A helical surface that mixes greasy patches with charged and polar side chains poses a chemical problem: a binder has to cover the hydrocarbon without stranding the charges beside it. The surface here belongs to a WXG100 family type VII secretion target from Butyrivibrio sp., and the design is a 79-residue minibinder with two helices. All structures and binding effects are computed, not measured.

Target sequence: MSKIKMNLDMLEEVRKQHEIAMNTTEDIINKGRGDLNSLTEEVWEGEDGDMARELLDDLLNNKMAQTWRELDTIHESIKKAQNSW

Starting binder: MKNLKKIIELVEENEKIVEELKKAAKEDFDENNIEEVFKLQKKLLSKFQENLEEIWKLLKEEVEERKKEKKKRGRPKKK

Predicted starting complex, target first:
């Protein structure tokens, strides 16, 4: 089999791995938001609870959301490469 | 909040991993080095996924621990 076919198989494998990572990232963001929204002050009380909510919100809505967007960009680049080959 | 600190560390590690993934993707796939690029991408994504699964586990444990501590301080039993 040609080198080009081997490269296409590798590209598809990496594309799938990007997709899996994106799906897992999205799942964590959604679950974390659900936990934040469903937990009352009874569970997240006090100064430590307030800090935890703020940090978790930043982690989910900023940091992890940004990694999802960057993976999506790479995923699209891989798809474009597949279409060019 | 020991779990939360670890979660932050794992998320920040994943930010660095994505920067490495972006760097490799920006240089266009070249037939001469494509196997080396794919091997790196696979290694980085494997670590990224491991970190995500640990984040998931730690987040779930943190929520459950908080629920247990609230139960221990406990509402008086009133019905």

Each trial mutates the parent sequence, the best design so far.

## Trial 1: Positions 28 and 56

Were the binder to take on aspartate 28 to leucine and tryptophan 56 to alanine, predicted binding would improve. Leucine reaches the target's Leu11 and Ile78, which aspartate left alone, though binder Phe29 loses those contacts. Alanine keeps target Ile28 but gives up Asp27 and Lys31. Either mutation could be responsible, and both enter the parent sequence.

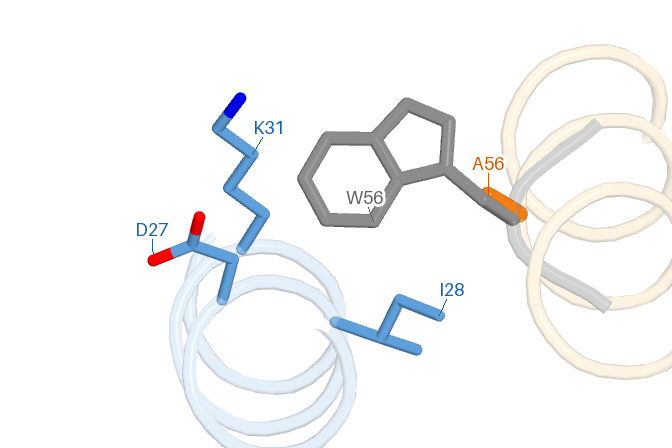
Tryptophan 56 to alanine beside target Asp27, Ile28 and Lys31, with the old side chain gray, the new one orange and target residues blue. Each close-up shows one of several predicted models, with close polar atoms joined by dashes; only those that persist from model to model count as bonds in the text.

## Trial 2: Positions 38, 42 and 66

Following phenylalanine 38 to tyrosine, lysine 42 to arginine and arginine 66 to threonine, the binder is predicted to bind about as strongly as before. Tyrosine adds a hydrogen bond to target Glu13, and arginine preserves lysine's salt bridge there. Threonine stays against target Trp44 while trading Leu39 for Val43. None is kept.

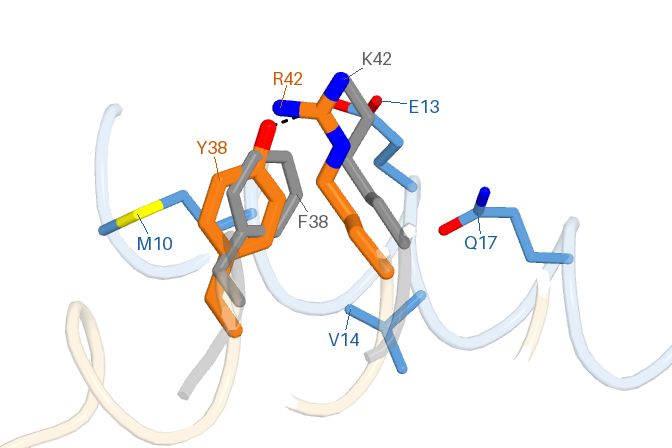
Phenylalanine 38 to tyrosine and lysine 42 to arginine, with target Met10, Glu13, Val14 and Gln17.

## Trial 3: Positions 19 and 31

The computed effect of glutamate 19 to methionine and glutamate 31 to tyrosine is neutral. Methionine removes a negative charge near target Glu70 but finds no lasting partner. Tyrosine, in the binder's loop, settles against target Trp85, which glutamate only brushed. The parent sequence stands.

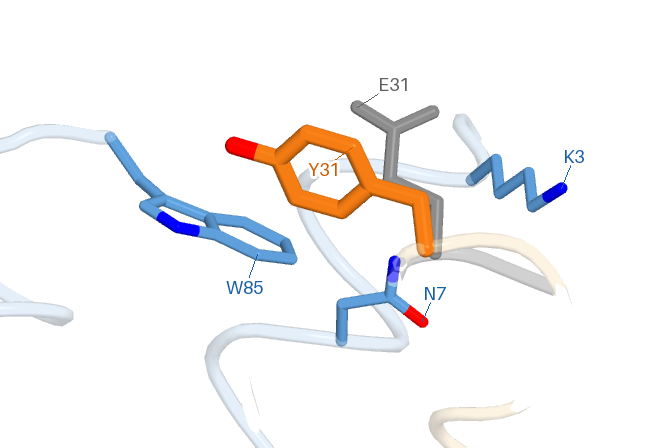
Glutamate 31 to tyrosine, with target Lys3, Asn7 and Trp85.

## Trial 4: Positions 42, 66 and 79

With lysine 42 to leucine, arginine 66 to glutamine and lysine 79 to asparagine, the result is a predicted improvement, and all three carry forward. Leucine gives up the salt bridge to target Glu13 and lies across Glu13, Val14 and Gln17, suggesting that this patch suits hydrocarbon. Glutamine adds a hydrogen bond to target Trp44, while position 79 stays clear of the interface. Binder Leu28 loses its contacts. No mutation can be credited alone.

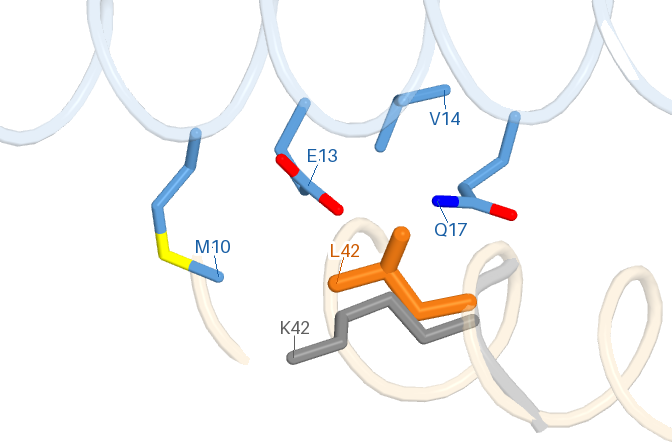
Lysine 42 to leucine, with target Met10, Glu13, Val14 and Gln17.

## Trial 5: Positions 42 and 45

Following leucine 42 to asparagine and leucine 45 to glycine, modelled binding is weaker, and both are dropped. Asparagine exchanges broad packing for a hydrogen bond to target Gln17. Glycine leaves target Gln17 and His18 untouched and may also loosen the binder's second helix.

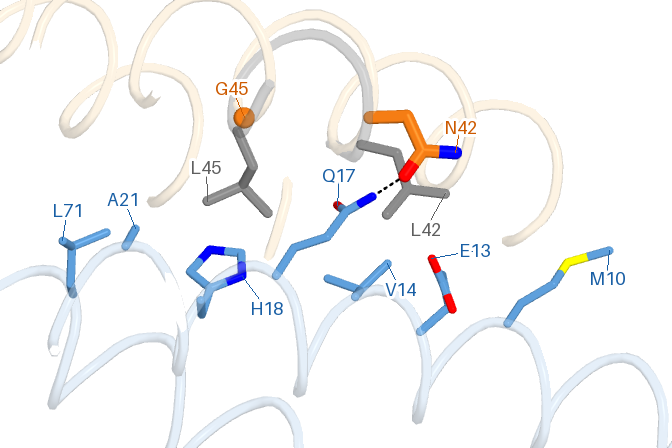
Leucine 42 to asparagine and leucine 45 to glycine, with target residues including Val14, Gln17 and His18.

## Trial 6: Positions 15 and 22

Judged against the parent sequence, glutamate 15 to glutamine and lysine 22 to arginine are neutral in prediction and are set aside. Glutamine still rests on target Lys63 and Thr67, minus the salt bridge. Arginine only grazes target Ile74, whereas lysine lay against it and Glu70.

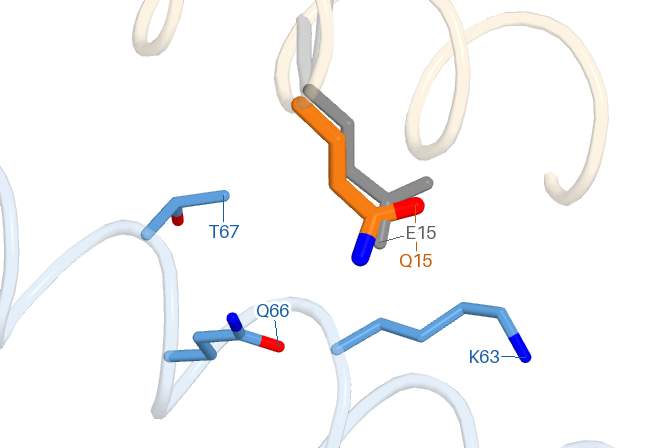
Glutamate 15 to glutamine, with target Lys63, Gln66 and Thr67.

## Trial 7: Positions 5 and 9

Were the binder to adopt lysine 5 to leucine and glutamate 9 to alanine, no real change in binding would be expected. Neither first-helix position holds onto the target before or after, which probably explains the indifference. Neither mutation stays.

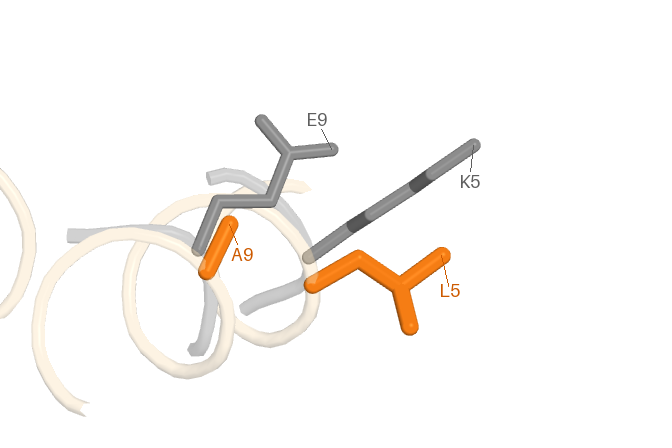
Lysine 5 to leucine and glutamate 9 to alanine, with no target residue near enough to draw.

## Trial 8: Positions 18 and 29

After valine 18 to alanine and phenylalanine 29 to glutamate, predicted binding is much as before, so the parent sequence remains. The shorter alanine keeps target Thr67 and Glu70 but no longer reaches Leu71. Position 29 is off the interface with either side chain.

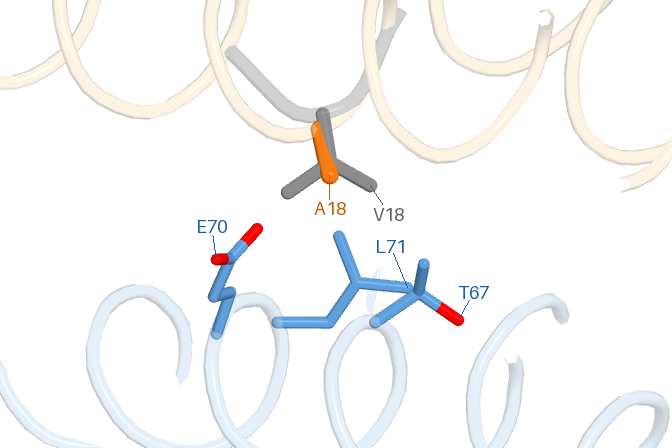
Valine 18 to alanine, with target Thr67, Glu70 and Leu71.

## Trial 9: Positions 49 and 63

The effect of glutamine 49 to phenylalanine and valine 63 to aspartate is a reduction in computed binding. Phenylalanine shifts onto target Ile20 and Ala21, losing glutamine's hydrogen bond to Thr24. Aspartate keeps valine's neighbors, target Asp35 and Leu39, but offers a like charge to one and a poor greasy partner to the other. Either could be costly, and both are discarded.

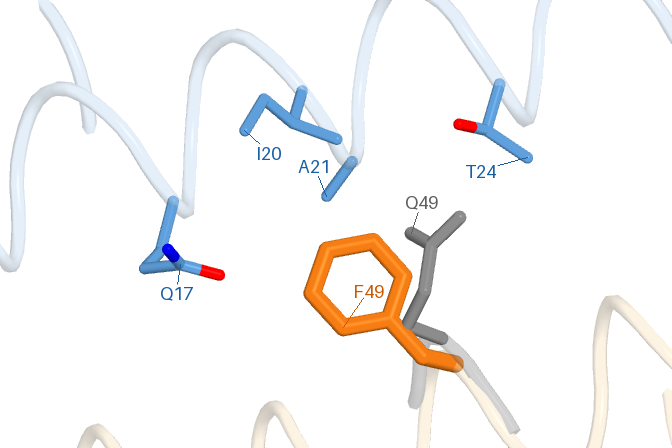
Glutamine 49 to phenylalanine, with target Gln17, Ile20, Ala21 and Thr24.

## Trial 10: Positions 45 and 56

Introducing leucine 45 to valine and alanine 56 to valine brings a predicted loss of binding, and neither is kept. Position 45 still meets target Gln17 and His18, and position 56 still meets Ile28, so these contacts don't explain the loss. Valine branches close to the backbone and may sit less comfortably in this helix.

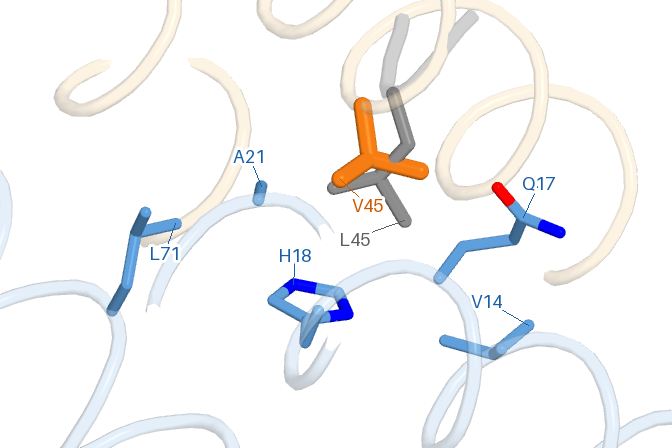
Leucine 45 to valine, with target Val14, Gln17, His18, Ala21 and Leu71.

## Trial 11: Positions 15 and 77

Following glutamate 15 to glutamine and lysine 77 to proline, the binder is expected to hold about as strongly as before. Glutamine touches target Lys63 without a salt bridge, again suggesting that this charge pair is dispensable. Position 77, in the binder's tail, engages nothing either way. The parent sequence is unchanged.

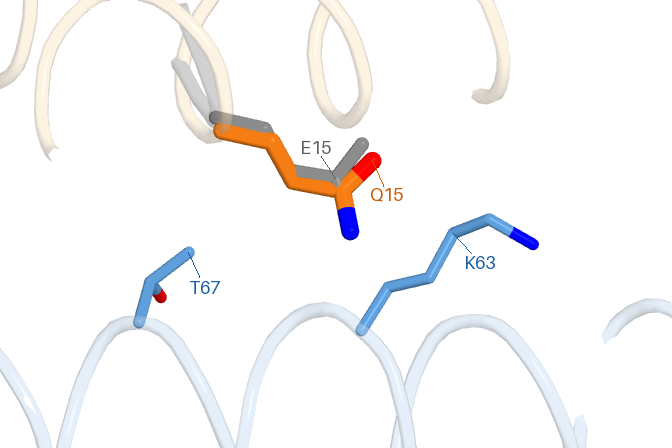
Glutamate 15 to glutamine, with target Lys63 and Thr67.

## Trial 12: Positions 41, 60 and 70

Together, glutamine 41 to alanine, lysine 60 to aspartate and lysine 70 to alanine have a neutral modelled effect and are left behind. Position 41 keeps touching target Val14. Aspartate gains a salt bridge to target Lys31 but sits near the like-charged Asp35. Position 70 loses its hydrogen bond to the target's Glu42 backbone and its salt bridge to Glu45. Gains and losses may cancel.

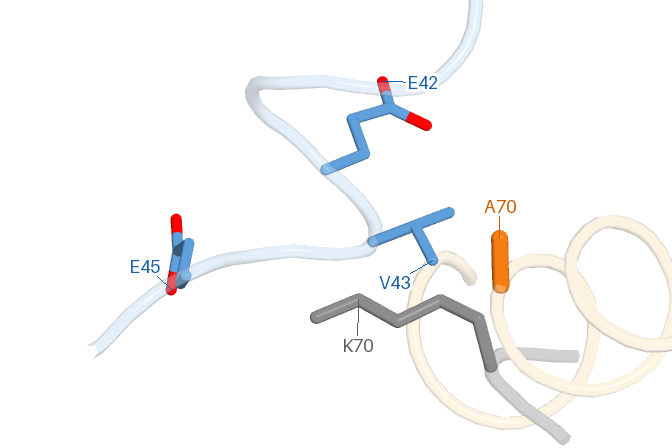
Lysine 70 to alanine, with target Glu42, Val43 and Glu45.

## Trial 13: Positions 38, 60 and 76

Were the binder to take on phenylalanine 38 to serine, lysine 60 to aspartate and proline 76 to isoleucine, predicted binding would stay about level. Serine retains target Met10 but loses Asn7 and Leu11, so the ring seems replaceable. Aspartate again sits by target Lys31 and Asp35, and position 76 finds no partner. None carries forward.

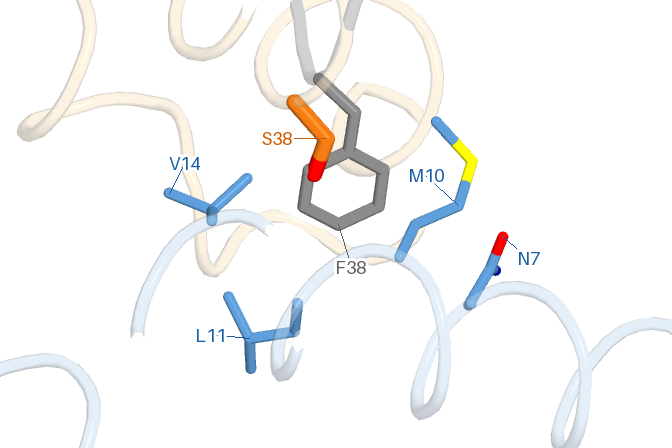
Phenylalanine 38 to serine, with target Asn7, Met10, Leu11 and Val14.

## Trial 14: Positions 48 and 52

Following phenylalanine 48 to valine and leucine 52 to phenylalanine, predicted binding weakens, and the pair is dropped. Valine cannot reach target Ala21, Thr67 and Leu71, which the ring bridged. The new phenylalanine keeps target Thr25 and Ile28 but trades Ala21 and Thr24 for Met64 and Thr67. Moving the bulk one turn along apparently fails to restore the fit.

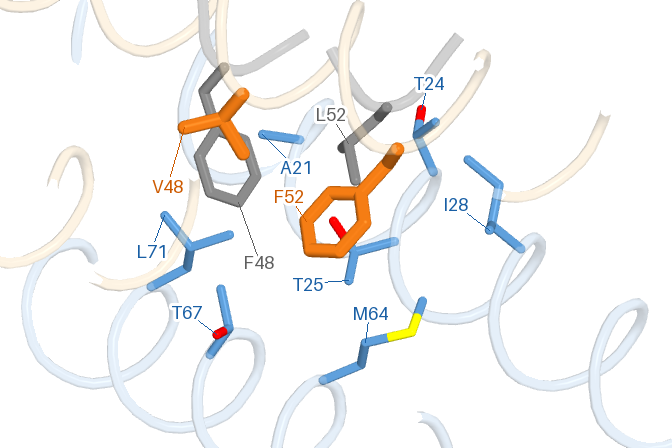
Phenylalanine 48 to valine and leucine 52 to phenylalanine, with target residues including Ala21, Ile28, Thr67 and Leu71.

## Trial 15: Positions 22 and 25

The effect of lysine 22 to glutamate and alanine 25 to leucine is a large reduction in predicted binding, and both are rejected. Glutamate puts a negative charge beside target Glu70, where lysine used to lie. Leucine presses on target Leu71 and Ile74, whereas alanine only skimmed Ile74. The binder also docks differently, so repulsion and crowding are only tentative explanations.

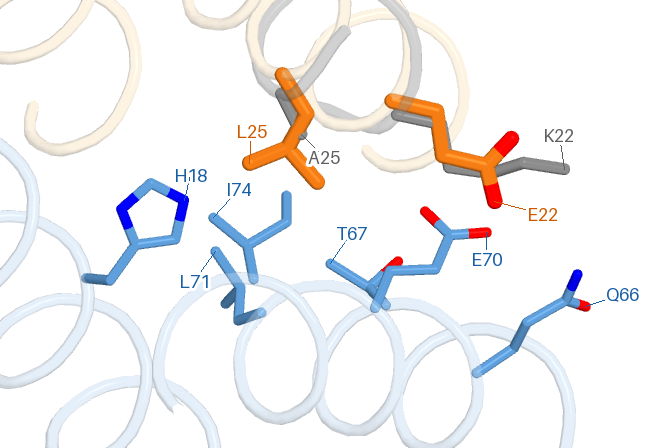
Lysine 22 to glutamate and alanine 25 to leucine near target Glu70, Leu71 and Ile74, with the old binder laid onto the new pose.

## Trial 16: Positions 25 and 66

With alanine 25 to lysine and glutamine 66 to leucine, computed binding shows little change, and the parent sequence holds. Lysine lies along target Ile74 and hydrogen-bonds to Ser77, so position 25 can house a long side chain. Leucine exchanges the hydrogen bond to target Trp44 for wider packing on Leu39, Val43 and Trp44.

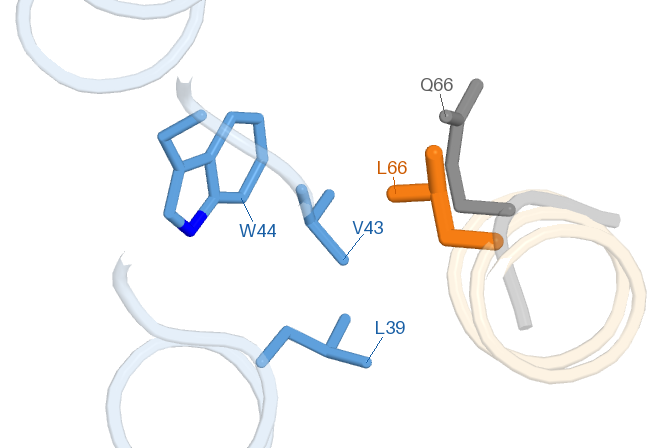
Glutamine 66 to leucine, with target Leu39, Val43 and Trp44.

## Trial 17: Positions 1, 52 and 63

After methionine 1 to isoleucine, leucine 52 to valine and valine 63 to methionine, the binder is predicted to bind more weakly, so none stays. Position 1 keeps target Ala52, and position 63 keeps Asp35 and Leu39. The likeliest cause is position 52, where valine retains target Thr24 but lets go of Ala21, Thr25 and Ile28.

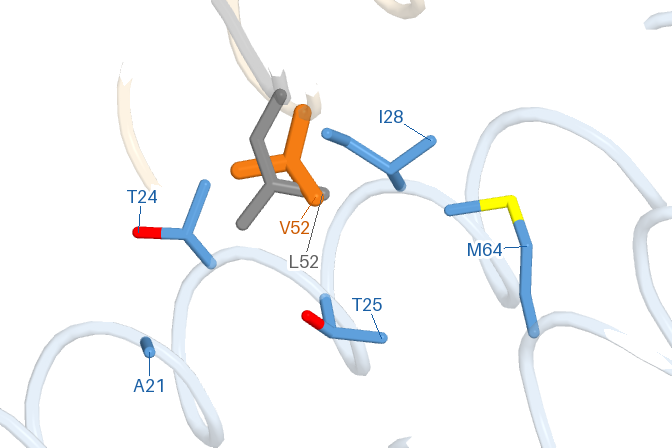
Leucine 52 to valine, with target Ala21, Thr24, Thr25, Ile28 and Met64.

## Trial 18: Positions 18 and 55

The modelled effect of valine 18 to lysine and isoleucine 55 to methionine is a reduction, and neither is kept. Lysine gains a salt bridge to target Glu70 and loses Leu71. Alanine lost Leu71 without apparent harm, so confining a charge here may be the trouble. Methionine, which meets target Met64 where isoleucine brushed Ile28, could also contribute.

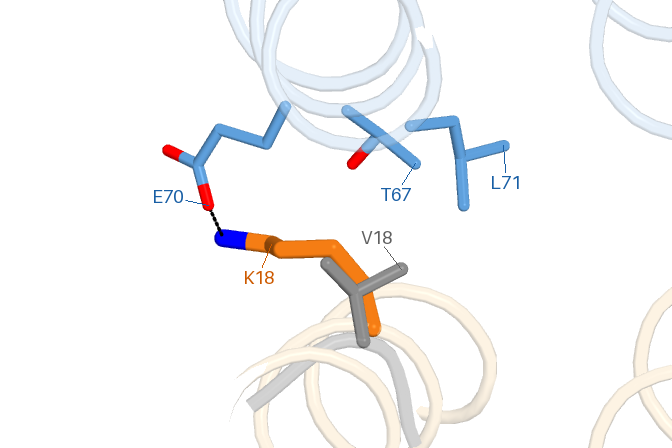
Valine 18 to lysine, with target Thr67, Glu70 and Leu71.

## What this target wants

The best design comes from trial 4, with a confidently predicted interface and better computed binding than the start. It carries aspartate 28 to leucine, lysine 42 to leucine, tryptophan 56 to alanine, arginine 66 to glutamine and lysine 79 to asparagine.

Final binder: MKNLKKIIELVEENEKIVEELKKAAKELFDENNIEEVFKLQLKLLSKFQENLEEIAKLLKEEVEEQKKEKKKRGRPKKN

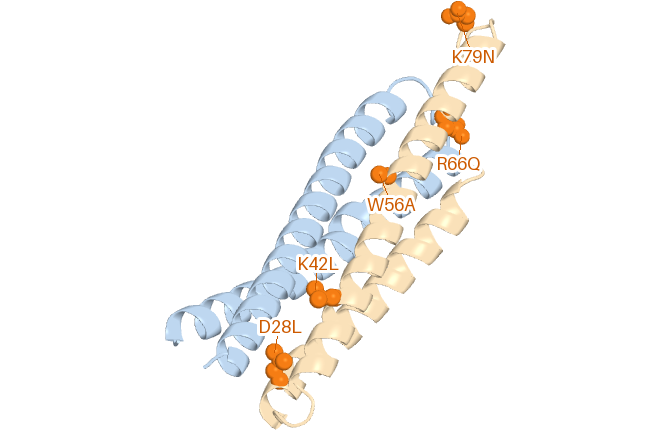
The final complex, with the target pale blue, the binder pale orange and side chains that differ from the start as orange spheres.

Though the mutations always come in groups, the predictions favor a well-fitted hydrophobic stripe on the binder's second helix. Leu42 and Leu45 cover the target from Glu13 to His18, Phe48 bridges target Ala21 and Leu71, and Leu52 spans target Ala21 to Ile28. They also favor a hydrogen-bonding Gln49 facing target Thr24, a small Ala56 facing target Ile28 and a nonpolar Val63 against target Leu39. On the first helix, a small uncharged residue at 18 suits target Thr67.

Binder positions 15, 38 and 66 appear flexible, and extra salt bridges bring no clear predicted gain. The predictions argue against shrinking the binder's side chains at 45, 48 and 52, putting lysine at 18, or placing acids at 22 and 63, opposite the target's Glu70 and Asp35.